# Side-chain preferences of a minibinder against a HotDog domain

The target is a HotDog ACOT-type domain-containing protein from a Lentisphaeria bacterium, and the sequence used may represent a single domain of it.

Target sequence: MEETLAFEGLSRITSHLVMTGDLGVSGNLFGGKVMAWMDEAAAIYAMWATGSEKVVTRRFSEILFDKPVRNGELLEFYCGRPKTGRTSITFDIVASVRGMVKCQAECTFVAVNPDGSKKEVDWAKSPLA

Starting minibinder, 85 residues: HISEEVERQFEEARRIFEEVMEEIGESLSEDERELLEILFQDVQMYYDFFLRFADSDPSTAEYFLRRFQEYLDLFLRIVRKLANQ

In silico complex, binder last:
């Protein structure tokens, strides 16, 4: 019920089945792993939305790790609610298990050319259009 | 030719998914069915991204190909586990 409103306008991008090798000293999923998986999902969404071959992470908002994820759980990453810029996209990302939000952020990715310079996005050709 | 091989692998995965859901889907719990659906969606997503970049950016396509193969392997292992219970 509560998770339905948190996921409105979002699409699932990736998932990860938590295995023993992913656990931290606490016995729960290592927070660094969550951040790595979150960045992967966000980059995939950003590449899909912008059509750019290359994107770079500009920003993530504060991420709170107060909801543990345990061995054997399937952690899903959802992205959406985009705000488009000339060379960037800002959007929400939510990590959840069985519809229960475990952490979330707002993030910004920048489309770049192979040389690293900012790339103007043709939003008319985007799947978001 | 690499794209043709990957396409064949994806089509076989789709066929396996459809057969498993038809043959044992009613005997699976809701959680087990959801797990298979999610894993197959991930296989599909990595396949679609591989195709998107296959001609335009080989290094990006190679990244998605590796992820596709990893998720395909995981999907098939889970299918095998559930079919044997």

The site on the target spans strand residues (R12 to L17, L74 and E76), a helical surface (E40, I44, M47 and W48) and loop residues including M19 and E53. The binder faces it with helices 2 and 3 and the loop between them. All structures and binding changes described here are computed predictions, not measurements. Each variant makes one edit to the running best, which is initially the starting design.

## The target's helical surface and adjoining loop

With Y46H in helix 2, the binder is predicted to underperform the running best. The tyrosine rests against target I44, whereas the histidine variant cannot be placed reliably. The smaller, more polar ring may cover this surface less well.

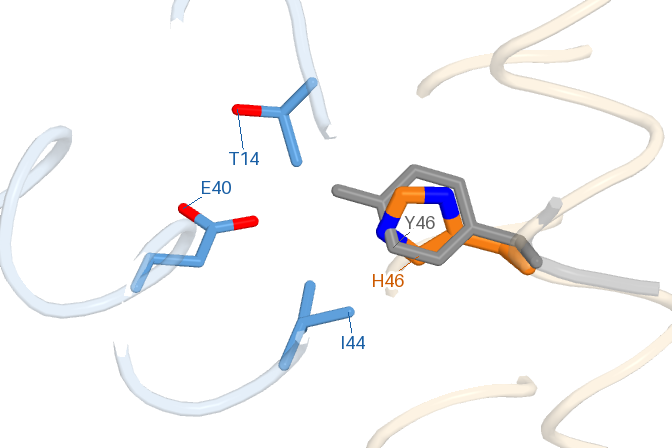
Y46H near target T14, E40 and I44, with the old side chain in gray, the new in orange and target residues in blue. Here and below, any dashes link polar atoms that lie close in one sampled model; only those that persist from model to model count as bonds in the text.

Judged against the running best, R52H in helix 2 diminishes predicted binding. The arginine only grazes target M47, W48 and G51, and the variant's position is uncertain, so the contacts leave the loss unexplained.

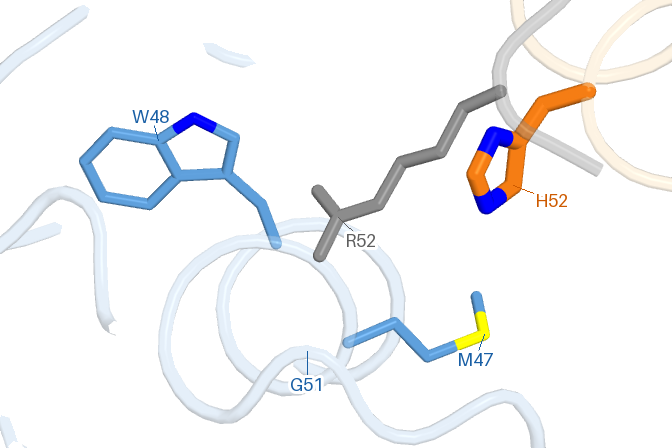
R52H beside target M47, W48 and G51.

The Y63F variant, edited in helix 3, stands above the running best in the prediction and is carried forward. Removing the hydroxyl replaces a hydrogen bond to target E40 with a packing contact. That bond may not have repaid the cost of stripping water from its partners.

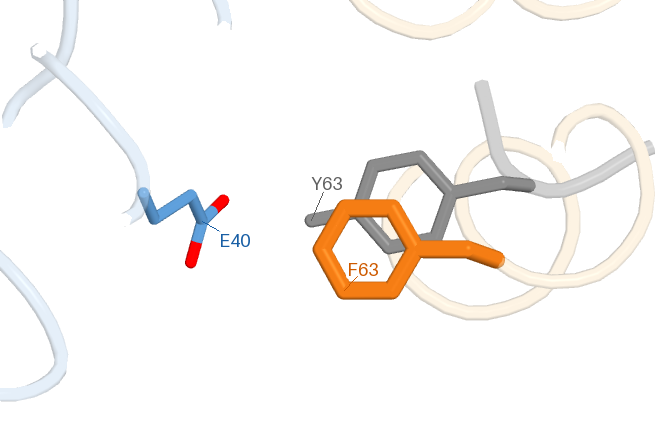
Y63F beside target E40.

For the loop edit D57S, computed binding is greatly improved, and the serine is kept. Both residues make only marginal contact with target E53, and binder R52 loses a hydrogen bond to the backbone of target M47. A small neutral residue plausibly relieves repulsion, since the aspartate lies near the negative charge of target E53 in the starting design.

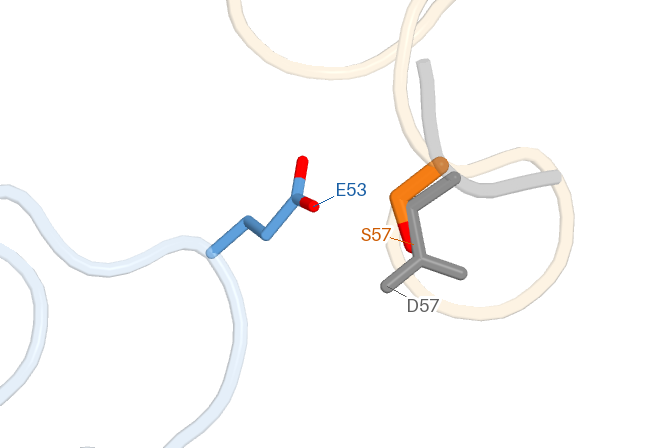
D57S beside target E53.

With Y46R, the binder is expected to fall far short of the running best, in which Y46 now hydrogen-bonds to target E40. Arginine forms a salt bridge with the same glutamate, while binder L74 loses contact with target M19. Charge pairing apparently cannot replace the aromatic ring.

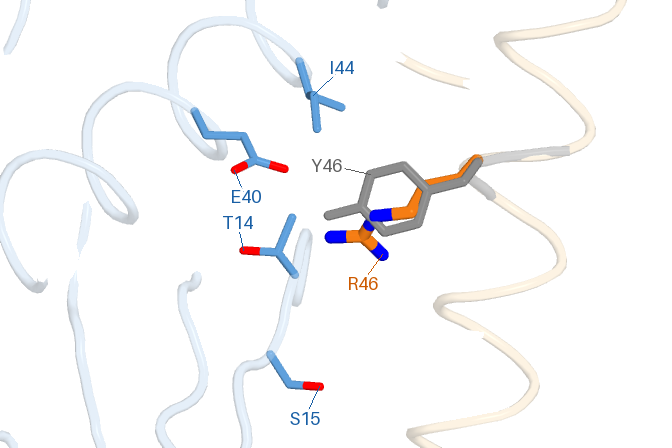
Y46R among target T14, S15, E40 and I44.

Relative to the running best, Y46M confers weaker modelled binding. Methionine lies against target I44 but gives up the hydrogen bond to target E40. Together, the three replacements suggest that this position benefits from tyrosine's combination of a broad ring and a hydroxyl.

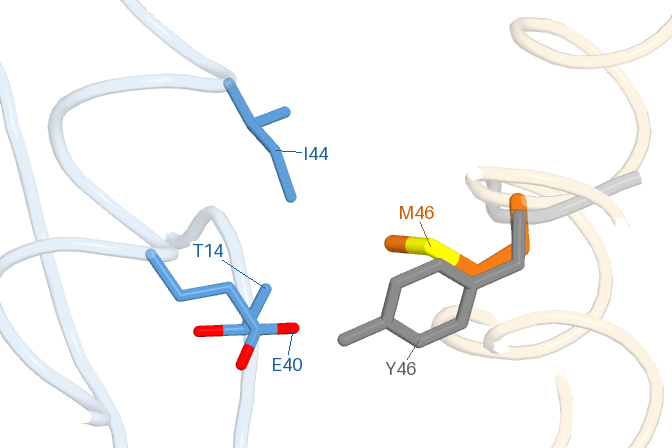
Y46M near target T14, E40 and I44.

## The edges of the interface

The L35E variant, edited in helix 2, ranks below the running best in predicted binding. Leucine packs against target L74, whereas glutamate merely brushes target L17 and L74. A carboxylate is probably a poor partner for this nonpolar patch.

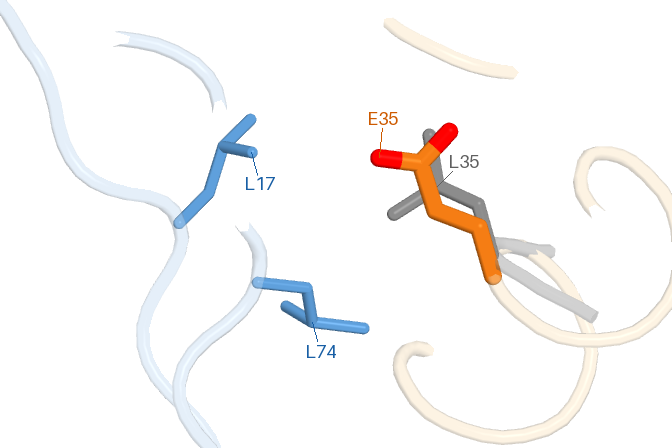
L35E beside target L17 and L74.

For S57K, computed binding is greatly weakened. Lysine makes fuller contact with target E53 than serine does, but forms no salt bridge, and binder T60 loses its hydrogen bond to that glutamate's backbone. Since serine surpasses both aspartate and lysine, the loop seems to favor a small neutral residue over either charge.

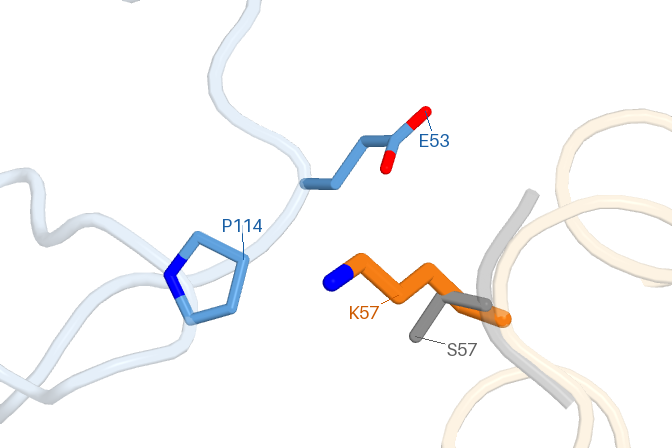
S57K near target E53 and P114.

With L74F in helix 3, the binder is predicted to underperform the running best by a wide margin. The leucine touches both L17 and M19 of the target, while phenylalanine retains only L17, and binder R67 stops packing against target E40. The rigid ring may fit this space poorly.

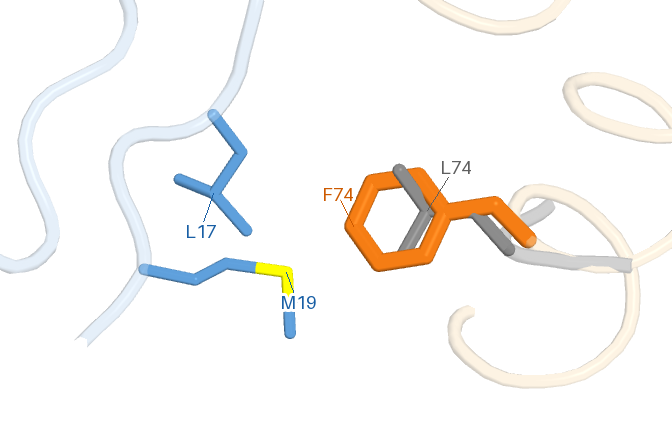
Binder edit L74F beside target L17 and M19.

## The target's strands

Against the running best, I38W in helix 2 sharply diminishes predicted binding. Isoleucine contacts target L74. Tryptophan keeps that contact, adds packing against target R12 and E76, and hydrogen-bonds to both, reaching R12 through its own backbone. These gains do not explain the loss, although accommodating so large a ring may be costly.

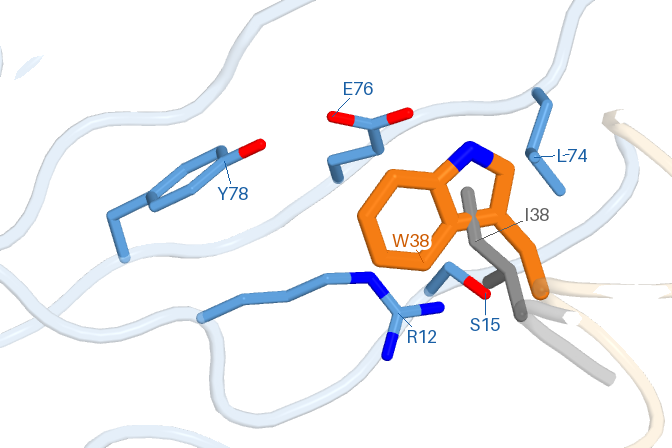
I38W among target R12, S15, L74, E76 and Y78.

The D42Q variant, also in helix 2, stands far below the running best in the prediction. Aspartate forms a salt bridge with target R12 and hydrogen-bonds to both the backbone and side chain of target S15. Glutamine touches target T14 but keeps only the backbone bond, and binder Y71 loses its own bond to that backbone. The short, charged carboxylate appears to organize this polar network.

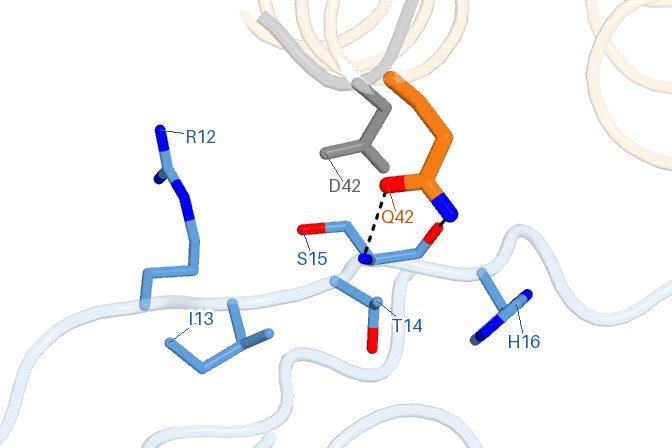
D42Q alongside target R12 to H16.

For D42A, modelled binding is again much weaker. No reliable placement emerges, but a methyl group can supply neither the salt bridge nor the hydrogen bonds, which supports the same interpretation.

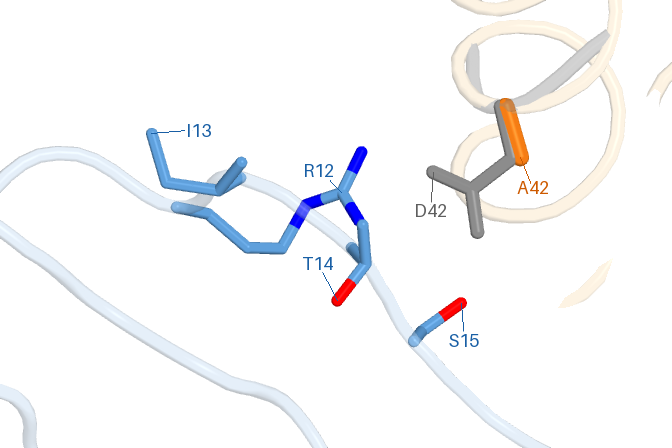
D42A laid onto the earlier design's pose, alongside target R12 to S15.

## The face of binder helix 3

With F64Y, the binder is expected to perform far worse than the running best. Either ring lies against target I44 and M47, so the added hydroxyl may be poorly accommodated in nonpolar surroundings. Among other shifts, binder T60 loses its bond to the backbone of target E53, and binder L74 leaves target M19.

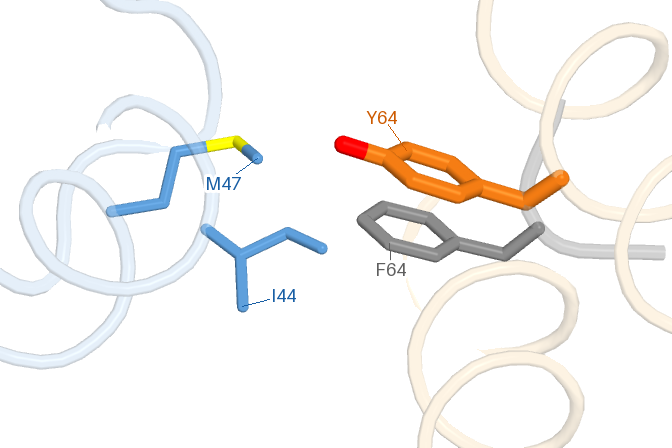
F64Y beside target I44 and M47.

Judged against the running best, Y71H confers essentially no change in predicted binding, and tyrosine stays. Its hydrogen bonds to target H16 and the backbone of target S15 give way to glancing contacts. Those bonds may contribute little, or new packing elsewhere (binder D42 with target T14, binder Y46 with target I44) may compensate.

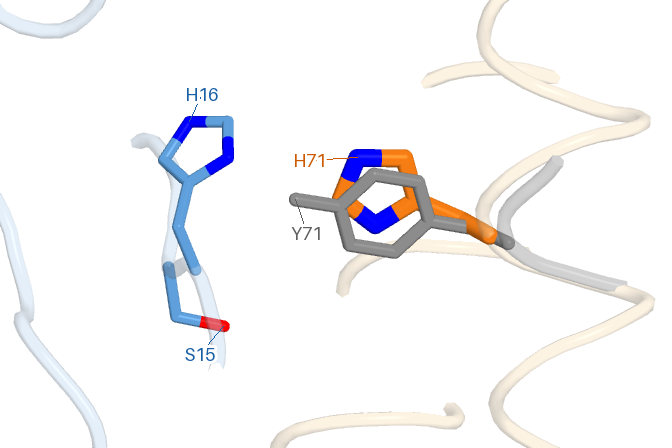
Y71H beside target S15 and H16.

## Binder helix 2 along the strands

The E34H variant surpasses the running best in the prediction and replaces it. Glutamate holds a negative charge close to target E76, whereas histidine hydrogen-bonds to that residue. Exchanging repulsion for a polar bond is the likely benefit, though binder I38 also gains contact with target R12.

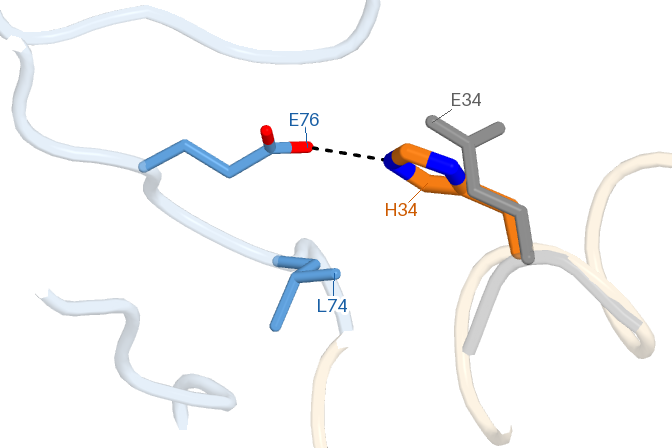
E34H near target L74 and E76.

For I38V, computed binding is about the same, and the edit is not retained. Both side chains pack against target R12 and L74. Isoleucine's extra carbon seems dispensable, and the contrast with tryptophan suggests a preference for compact, branched residues.

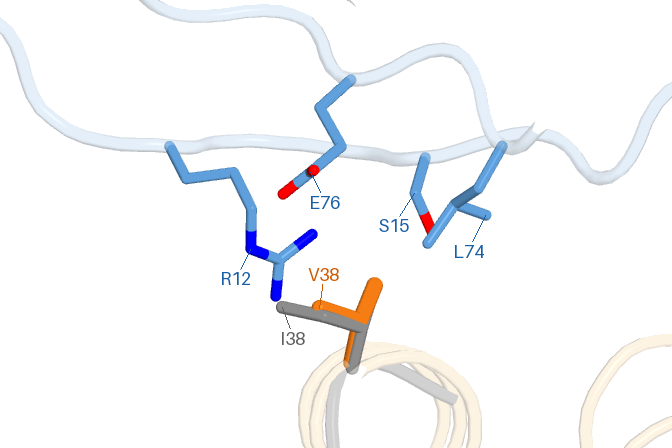
I38V among target R12, S15, L74 and E76.

With M45R, the binder is predicted to underperform the running best. Methionine skims target I13, T14 and I44, while arginine packs against target I13 and hydrogen-bonds to the backbones of target R12 and I13. However, it brings positive charge near target R12, and binder Y46 loses its bond to target E40. These costs may outweigh the new bonds.

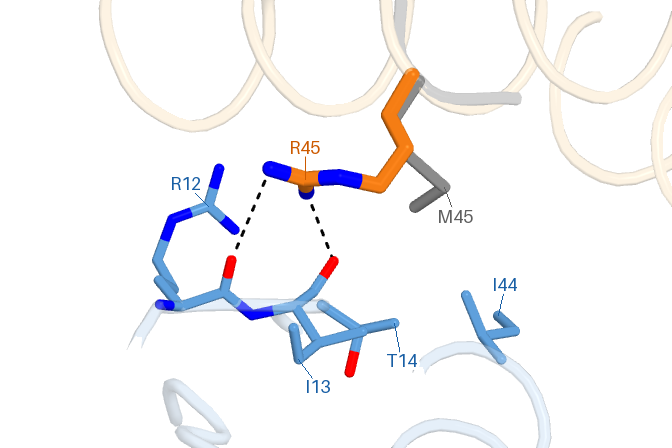
M45R near target R12, I13, T14 and I44.

## The interface as a whole

The best design overall combines Y63F, D57S and E34H. It is predicted to bind far better than the starting design, and its interface is modelled with confidence.

Final sequence: HISEEVERQFEEARRIFEEVMEEIGESLSEDERHLLEILFQDVQMYYDFFLRFADSSPSTAEFFLRRFQEYLDLFLRIVRKLANQ

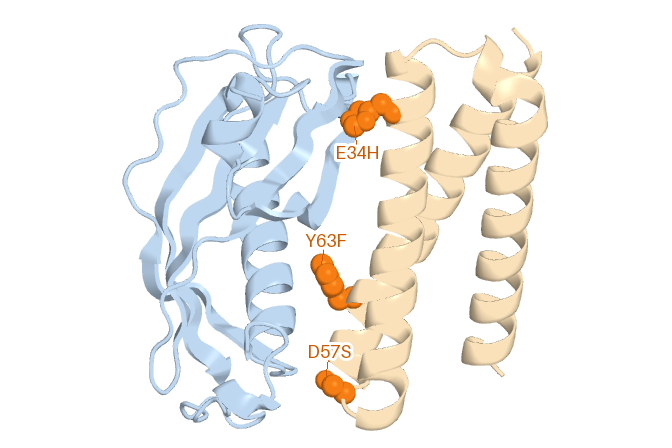
The final complex, with the target in pale blue, the binder in pale orange and the side chains that differ from the start as orange spheres.

Against the target's strands, the predictions favor an aspartate at binder position 42 to engage target R12 and S15. They also favor aliphatic side chains nearby: leucine at 35 and isoleucine or valine at 38 against target L74, and leucine at binder position 74 across target L17 and M19. On the helical surface they favor aromatic residues, with binder Y46 hydrogen-bonding to target E40, binder F63 packing against it, and binder F64 covering target I44 and M47. Near target E53 and E76, they prefer serine at binder position 57 and histidine at 34 to acidic residues. Binder position 71 tolerates tyrosine or histidine, while 52 fares better with arginine than histidine.

The predictions disfavor bulky rings at binder positions 38 and 74, a hydroxyl on the ring at 64, a carboxylate at 35, and long positive side chains at 45, 46 and 57, even where these add contacts.